Biochemist: What surface of the target does the binder cover?

Structural biologist: A stretch of beta strands and the helices flanking them, on 3-dehydroquinate dehydratase. The binder is a helical minibinder of 84 residues. All the structures and binding outcomes here are computer predictions, not measurements.

Biochemist: Then here are the sequences we begin with.

Target: MPRNRVEIMHGVNLDQLGRRDPGHYGSLTLAQLERAIGDFGHALGLTTRFFQTNHEGRFVEHLHTLDGVADAIVLNPGAWTHYAWAIRDALEIAALPAVEVHLSDVASREEWRQVSVIRDLCVETVSGQGVDGYRVALERIRRELSA

Starting binder: MSKIFEKLKERAEEIIKKNGVDDDEKFYIFKRDVLDIEDIGDLKWFIVSGKDNEYDFSEKAFKVYKKIMKLAEDAYEELKKEEK

Folding the sequences together gives this model.
């Protein structure tokens, strides 16, 4: 069976995309983002499914479910990227090819946003490319799954 | 492809159409997920992901989601019995 199952995981506050933002990131909702990601995946021969939570424990436990179920992970944990060592450990346990994505380059200006506790477990980090960053991530995943 | 997957997708599509949730933005992704099922691995993945998610569906869409999850779970159990 070809490996093509990619789990797209979004963490804390990503369910609030397009809500109460002052227009800095436009009006894109999480549902609209997910649709775009699915279209990118389809164009690459990848199947995507989505998971989002604001509960760190649920994010951890969801990562635990993926081995033997999904073939790769694309994740944007939100602020958890910078401090949630429990998520790092869960990602290591899953042992799947992973790419981390960040929507905005503005977040990389603050010193604390430059730290990622998961970066060295990921085959690539994509930031500051908005929605297109997910296309870049999925192209890398396709390469990893084809190797 | 097993007849079970084709039947599941046909029933899901029928339920979606009958209940008028085709244009629900949040539900579109879930519809695509069920229609992408091609084998038992896809089905297991669909069930795991669907059970863990915190979907923000309208009341109408949520009822359809529950029906489709039940169909998927029943199909998975049927396939497991056939493999034994």
């Amino acid at each position: 069976m070809p490996r093509n199952r990619v789990e797209i995981m979004h963490g804390v506050n990503l369910d609030q995309l397009g809500r109460r933002d002052p227009g800095h990131y436009g009006s894109l909702t999480l549902a609209q983002l997910e649709r775009a990601i699915g279209d990118f995946g389809h164009a690459l021969g990848l199947t995507t499914r989505f998971f989002q939570t604001n509960h760190e424990g649920r994010f951890v436990e969801h990562l635990h479910t993926l081995d033997g179920v999904a073939d790769a992970i694309v994740l944007n944990p939100g602020a958890w990227t910078h401090y949630a060592w429990a998520i790092r450990d869960a990602l290591e346990i899953a042992a799947l090819p992973a790419v981390e994505v960040h929507l905005s380059d503005v977040a990389s200006r603050e010193e604390w946003r430059q730290v990622s506790v998961i970066r060295d477990l990921c085959v690539e980090t994509v930031s500051g490319q908005g929605v297109d960053g997910y296309r870049v991530a999925l192209e890398r995943i396709r390469r990893e799954l084809s190797a | 492809m097993s007849k079970i997957f084709e039947k599941l997708k046909e029933r899901a599509e029928e339920i979606i159409k009958k209940n008028g949730v085709d244009d629900d933005e949040k539900f579109y992704i879930f519809k695509r997920d069920v229609l992408d099922i091609e084998d038992i691995g896809d089905l297991k993945w669909f069930i795991v992901s669907g059970k863990d998610n915190e979907y923000d569906f309208s009341e109408k869409a949520f009822k359809v989601y529950k029906k489709i999850m039940k169909l998927a779970e029943d199909a998975y159990e049927e396939l497991k019995k056939e493999e034994k």

How do they fit together?

Structural biologist: The binder's second helix lies against the target helix bearing Glu34 and Arg35. Its third helix crosses the target's strands around Arg5 and Arg49, and the following loop reaches the target's Arg58. Each round mutates the template, meaning the best binder so far, and is compared with it.

Biochemist: The first round changes the binder's tryptophan 45 to glutamate. What happens?

Structural biologist: It scores far below the template. Trp45, in the third helix, lies against the target's Arg5, Val6, Thr47, Thr48, Arg49 and Val69 and hydrogen bonds to its Glu7. Glutamate cannot cover that surface and would bring a negative charge near Glu7, which may be why no reliable complex is predicted. We keep tryptophan.

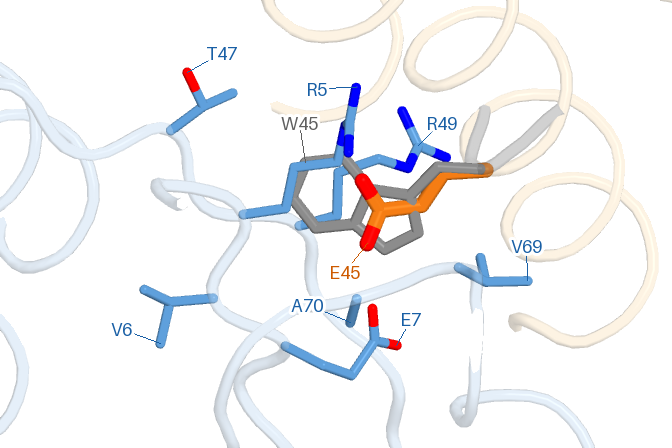
Tryptophan 45 to glutamate, overlaid on the earlier pose, with the old side chain gray, the new one orange and target residues, including Arg5, Glu7, Arg49 and Val69, blue. These views use one predicted model apiece and draw its polar contacts as dashes; a bond that most other predictions lack is treated as absent in the text.

Biochemist: What about lysine 26 to glutamate with glutamate 54 to aspartate?

Structural biologist: That binder is predicted to bind more tightly and becomes the template. In the loop, Asp54 retains glutamate's salt bridge to the target's Arg58 and hydrogen bond to Thr53, while adding hydrogen bonds to the backbone of the target's Gln52 and Asn54. The shorter side chain may draw the loop closer. Glu26, in the second helix, only grazes the target's Ala31, where lysine had no lasting contact. The contacts point toward Asp54, but the two mutations cannot be separated.

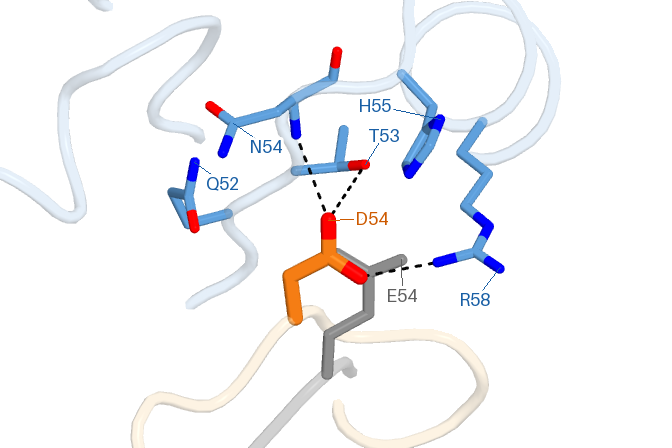
Glutamate 54 to aspartate, beside the target's Gln52, Thr53, Asn54 and Arg58.

Biochemist: And tyrosine 28 to histidine?

Structural biologist: The predicted effect is negative, so tyrosine stays. Both rings rest on the target's Arg35, though histidine offers less surface. Nearby, the binder's Arg32 loses its hydrogen bonds to the target's Thr48, so the second helix may sit a little differently.

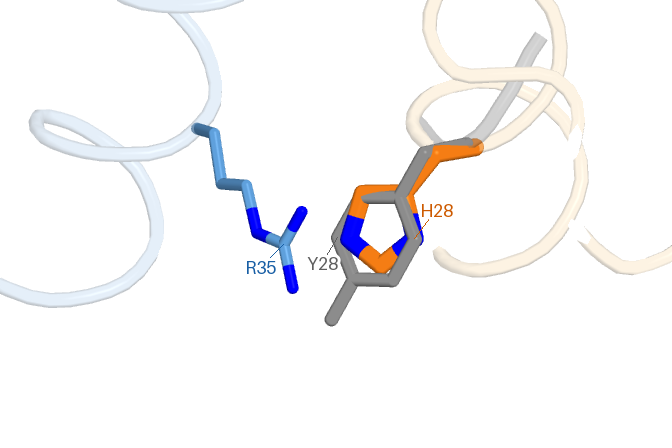
Tyrosine 28 to histidine, next to the target's Arg35.

Biochemist: Next come phenylalanine 46 to isoleucine, valine 48 to serine, lysine 51 to histidine and asparagine 53 to arginine.

Structural biologist: The combination is far inferior by the score and is dropped. It has no dependable pose, so I can only say what is at stake. In the template, Phe46 leans on the target's Arg49, Val48 meets its Val69 and Lys51 brushes its Phe51. The binder's Asn53 hydrogen bonds to the backbone of the target's Phe50 and Gln52, a job suited to a short amide. Any of these changes could contribute.

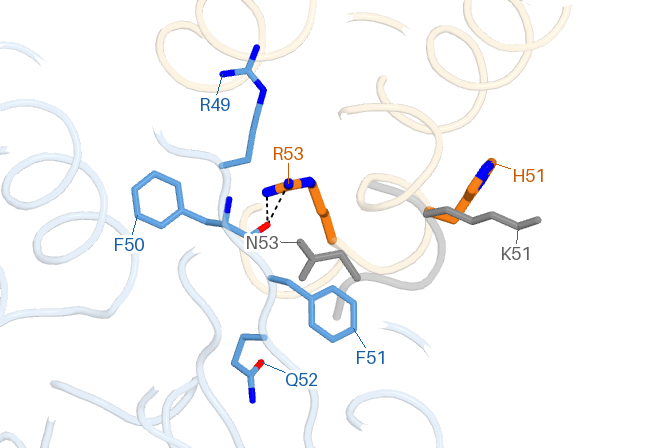
Asparagine 53 to arginine and lysine 51 to histidine, with the target's Arg49, Phe50, Phe51 and Gln52.

Biochemist: How does phenylalanine 46 to tyrosine do by itself?

Structural biologist: It scores below the template, which stands. Phenylalanine in the third helix sits against the target's Arg49, whereas tyrosine hardly reaches it. The added hydroxyl may keep the ring from settling into the same place.

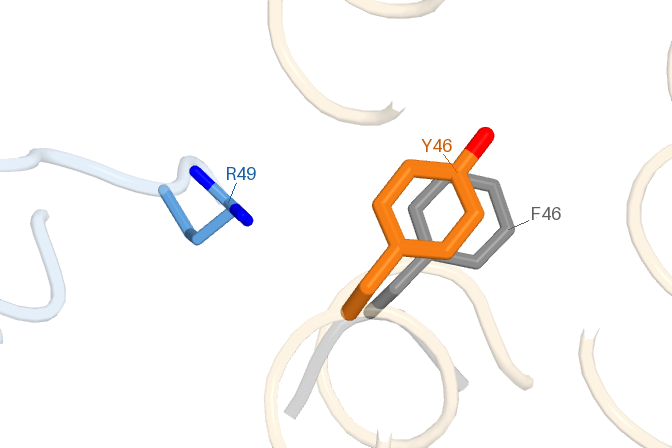
Phenylalanine 46 to tyrosine, beside the target's Arg49.

Biochemist: Back at the second helix, what does tyrosine 28 to tryptophan do?

Structural biologist: It scores about level with the template, and we retain tyrosine. Tryptophan also lies on the target's Arg35, while the binder's Ile29 loses touch with that arginine. A broad ring suits arginine's flat charged group, but extra size seems to add nothing.

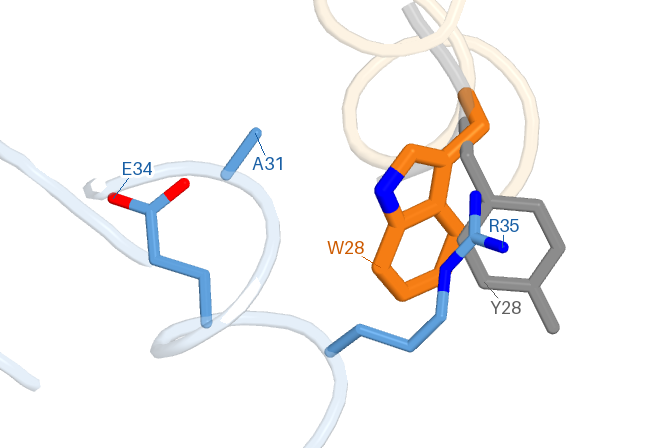
Tyrosine 28 to tryptophan, near the target's Ala31, Glu34 and Arg35.

Biochemist: Now arginine 32 to lysine together with aspartate 33 to tyrosine.

Structural biologist: This pair is predicted to bind much more weakly and is set aside. Arg32 hydrogen bonds to the target's Thr48, including its backbone, but lysine finds no lasting partner. Tyr33 preserves aspartate's contacts with the target's Arg49 and adds packing and a hydrogen bond at its Phe50. Those extra contacts do not rescue the pair, and the bulky ring may displace the helix.

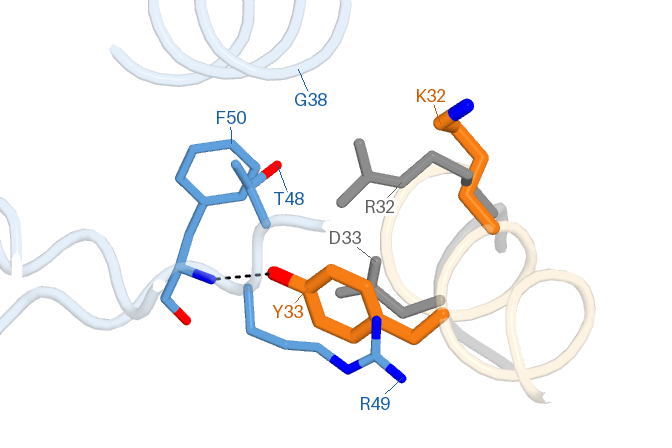
Aspartate 33 to tyrosine and arginine 32 to lysine, with the target's Thr48, Arg49 and Phe50.

Biochemist: What if the only mutation is arginine 32 to alanine?

Structural biologist: That is inferior by the score, so arginine remains. The hydrogen bonds to the target's Thr48 disappear, and alanine makes no consistent contact. Since lysine also fails to engage, I infer that arginine's reach and branched hydrogen-bonding tip are useful here.

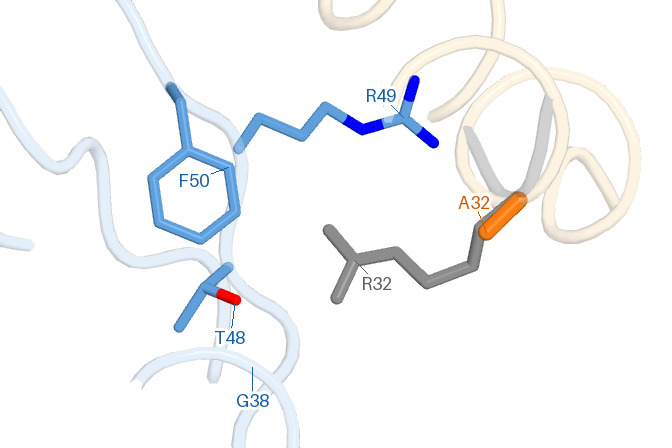
Arginine 32 to alanine, near the target's Gly38, Thr48, Arg49 and Phe50.

Biochemist: And glutamate 25 to leucine with isoleucine 29 to leucine?

Structural biologist: The predicted effect is strongly negative, and neither is kept. Leu25 lies against the target's Ala31, Gln32 and Arg35 but cannot make glutamate's hydrogen bond to Gln32. Ile29 touches the target's Glu34, Arg35 and Phe50, while Leu29 holds only Glu34. The binder's Arg32 also lets go of the target's Thr48. The altered shapes may seat the second helix less well.

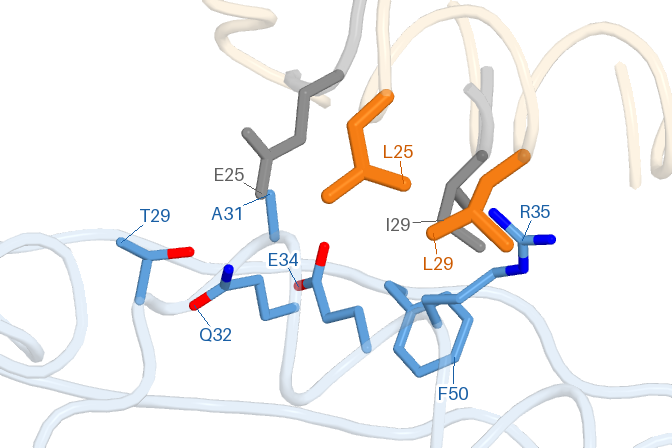
Isoleucine 29 to leucine and glutamate 25 to leucine, facing the target's Ala31, Gln32, Glu34, Arg35 and Phe50.

Biochemist: Then we have isoleucine 37 to lysine and aspartate 42 to asparagine.

Structural biologist: They score well below the template, with no trustworthy pose, and are discarded. Asp42, in the third helix, forms a salt bridge with the target's Arg5, and Ile37, in the preceding loop, skims its Arg49. Removing an acid and adding a base beside these arginines plausibly makes a poor charge match.

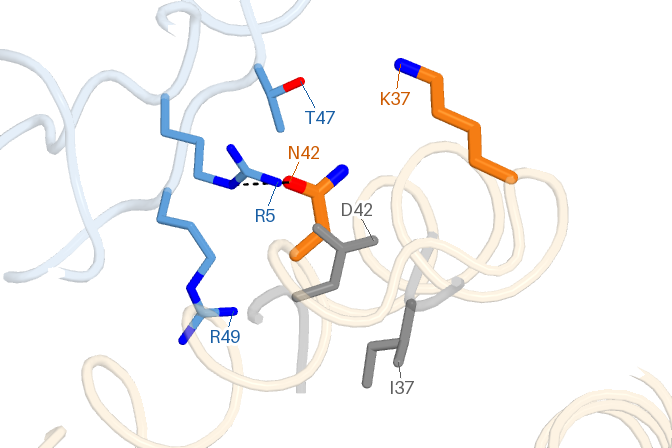
Aspartate 42 to asparagine and isoleucine 37 to lysine, with the target's Arg5, Thr47 and Arg49.

Biochemist: What comes of glutamate 26 to threonine plus aspartate 52 to asparagine?

Structural biologist: Much weaker binding is predicted, so the template holds. Thr26 loses a faint contact with the target's Ala31. Asp52, at the end of the third helix, only brushes the target's Phe51 and Arg58, whereas Asn52 packs against Phe51 and hydrogen bonds to its His62. That looks helpful locally, but the binder's Asp54 loses its backbone bond to the target's Gln52. The contacts do not fully explain so large a drop.

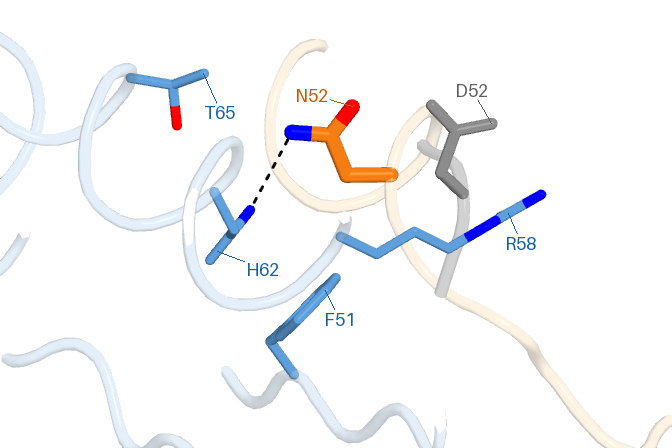
Aspartate 52 to asparagine, among the target's Phe51, Arg58, His62 and Thr65.

Biochemist: How about glutamate 25 to glutamine and tyrosine 55 to leucine?

Structural biologist: That variant is markedly inferior by the score and goes no further. Gln25 gives up the hydrogen bond to the target's Gln32 and makes only glancing contacts. Neither residue at loop position 55 engages the target consistently, so any effect there may come through the binder's own structure.

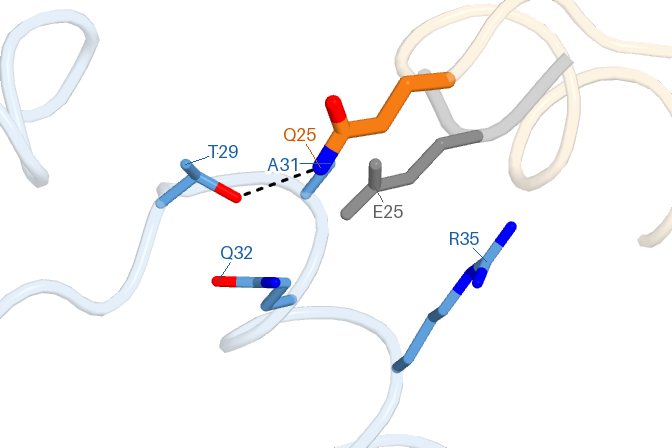
Glutamate 25 to glutamine, near the target's Thr29, Ala31, Gln32 and Arg35.

Biochemist: Next is lysine 44 to phenylalanine, alone.

Structural biologist: Its predicted effect is large and negative, and lysine stays. Lys44, in the third helix, rests against the target's Val69. A hydrophobic ring might seem a natural partner for valine, yet no convincing complex emerges. Perhaps the flexible lysine fits where a rigid ring cannot, though the contacts cannot settle that.

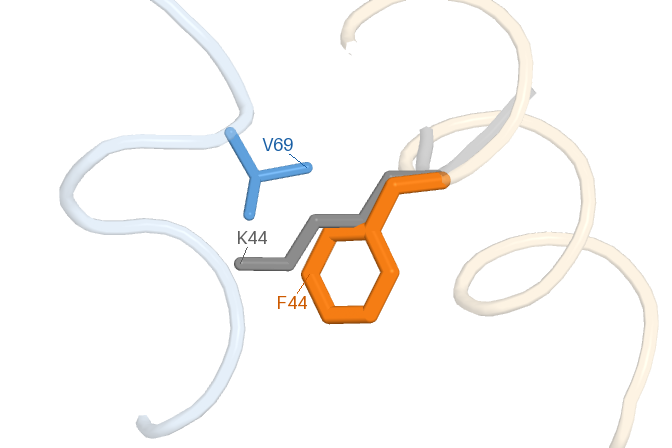
Lysine 44 to phenylalanine, beside the target's Val69.

Biochemist: What of glycine 41 to asparagine with tryptophan 45 to arginine?

Structural biologist: It scores far below the template and is dropped. Arg45 forms a salt bridge with the target's Glu7 and touches its Arg49, His62 and Val69, but abandons tryptophan's contacts with the target's Arg5, Val6, Thr47 and Thr48. Position 41 moves from grazing the target's Arg5 to grazing its Gly68 and Val69, suggesting a shifted pose. Together with the glutamate result, this suggests that charge cannot replace the broad ring.

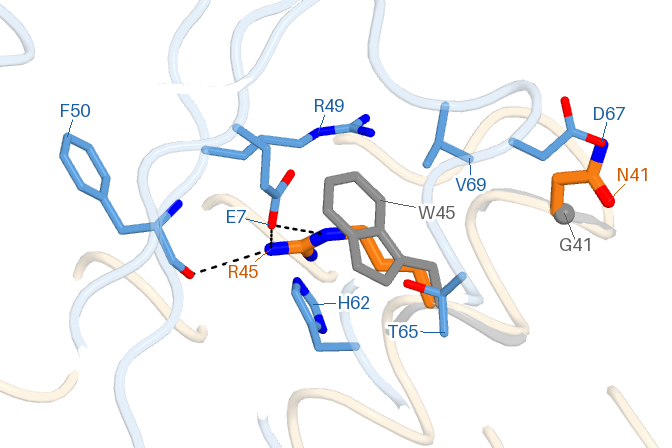
Tryptophan 45 to arginine and glycine 41 to asparagine, with the old binder overlaid on the new pose near the target's Glu7, Arg49, His62 and Val69.

Biochemist: Now glutamate 26 to valine, isoleucine 29 to phenylalanine, phenylalanine 46 to tyrosine and valine 48 to phenylalanine.

Structural biologist: This set is predicted to bind far more weakly, and none of it carries forward. No pose is reliable. Tyr46 is already unfavorable alone, and Val26 replaces only a light touch on the target's Ala31. The new rings might crowd the places where Ile29 meets the target's Glu34, Arg35 and Phe50 and where Val48 meets its Val69.

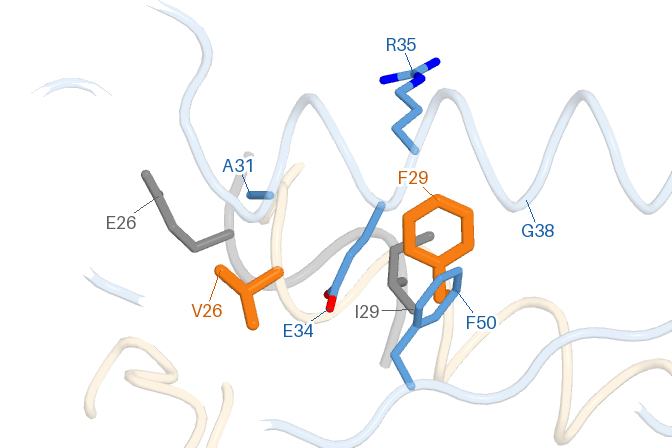
Isoleucine 29 to phenylalanine and glutamate 26 to valine, by the target's Ala31, Glu34, Arg35 and Phe50.

Biochemist: And aspartate 33 to glycine?

Structural biologist: That is superior by the score and becomes the template. Glycine keeps the hydrogen bond from the binder's backbone to the target's Arg49 while shedding the side chain that pressed against it. The binder's Asp42 switches its salt bridge from the target's Arg5 to Arg49. Glycine usually costs helix stability, so I suspect the extra room is what helps. The binder's Arg32 loses its bonds to the target's Thr48, so those particular bonds seem dispensable.

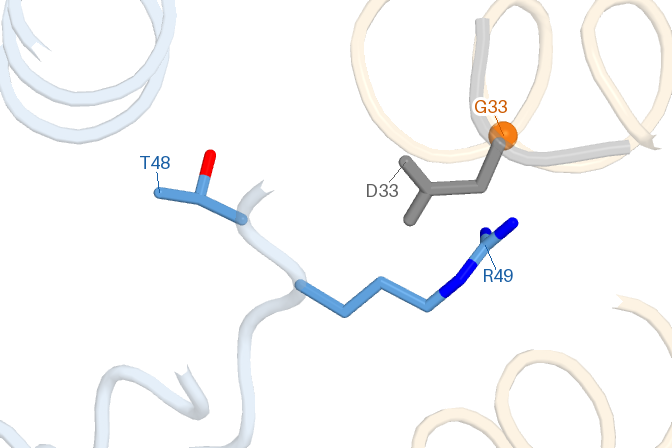
Aspartate 33 to glycine, beside the target's Thr48 and Arg49.

Biochemist: What about tyrosine 28 to histidine, isoleucine 29 to serine, serine 49 to threonine and aspartate 52 to serine?

Structural biologist: Together they score above the template, and all four carry forward. His28 still lies on the target's Arg35 and now hydrogen bonds to it. Ser29 gives up isoleucine's contact with Arg35 but hydrogen bonds to the target's Glu34 and still touches its Phe50. Thr49 trades serine's hydrogen bond to the target's Glu7 and contact with its Arg49 for packing against its Glu7 and His62. Ser52 replaces faint contacts with a hydrogen bond to that histidine.

Meanwhile, the binder's Arg32 gains a salt bridge to the target's Asp39 and lies along its Gly38 and His42. Smaller residues may let the second helix reseat. No single mutation earns the credit, and His28, unfavorable alone on an earlier template, may depend on its neighbors.

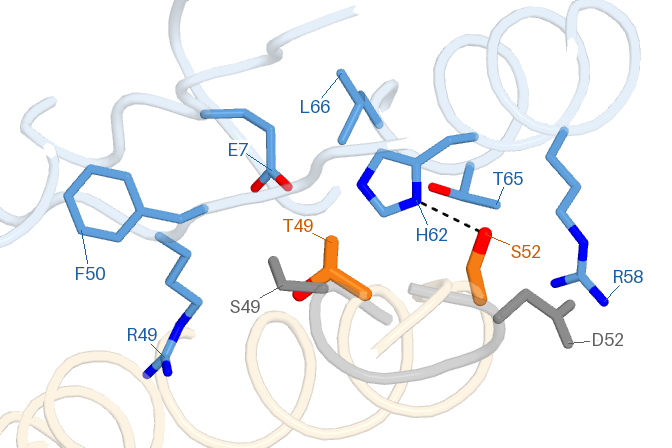
Serine 49 to threonine and aspartate 52 to serine, with the target's Glu7, Arg49, Arg58 and His62.

Biochemist: Then serine 29 to lysine, isoleucine 37 to proline, aspartate 42 to glutamate and phenylalanine 46 to isoleucine?

Structural biologist: The predicted effect is sharply negative, so the template is unchanged. Lys29 replaces serine's hydrogen bond to the target's Glu34 with a salt bridge, and Ile46 still meets its Arg49, which Pro37 no longer brushes. However, Glu42 loses the salt bridge that Asp42 again makes with the target's Arg5, and the binder's Arg32 loses its bridge to the target's Asp39. The longer side chains may disturb the spacing, although none is tested alone.

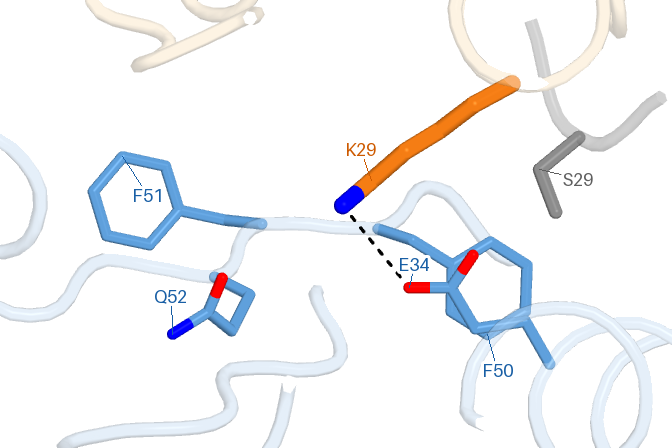
Serine 29 to lysine, near the target's Glu34, Phe50, Phe51 and Gln52.

Biochemist: Which design comes out best overall?

Structural biologist: The one from round seventeen, carrying Glu26, His28, Ser29, Gly33, Thr49, Ser52 and Asp54. It scores far above the starting binder, and its interface is predicted with confidence.

Final binder: MSKIFEKLKERAEEIIKKNGVDDDEEFHSFKRGVLDIEDIGDLKWFIVTGKSNDYDFSEKAFKVYKKIMKLAEDAYEELKKEEK

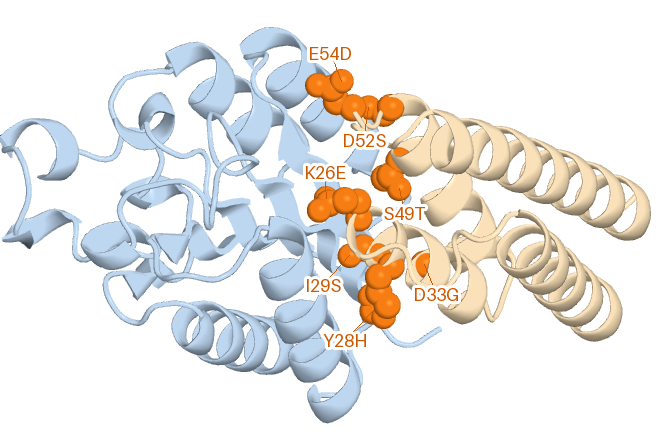
The whole final complex, with the target pale blue, the binder pale orange and side chains that differ from the start as orange spheres.

Biochemist: So what does this target want from a binder?

Structural biologist: The predictions favor a broad tryptophan at binder position 45, covering the target's strands and hydrogen bonding to its Glu7. Around it, they favor Phe46 against the target's Arg49, and flexible Lys44 and compact Val48 against its Val69. Short acids suit positions 42 and 54, facing the target's Arg5 and Arg58, while Asn53 bonds to the target's backbone. On the second helix, they favor Arg32 reaching the target's Asp39, glycine at 33 beside its Arg49, and a ring at 28 on its Arg35. Small hydroxyl side chains at 29, 49 and 52 are favored as a group, alongside His28.

The predictions argue against a charged residue at 45, a ring at 44, tyrosine at 46 and trimming Arg32. With less certainty, since these come in combinations, they disfavor bulk at 29, 33 and 48 and replacing Glu25 or Asp42. A new salt bridge seems worth little here if it disrupts the surrounding fit.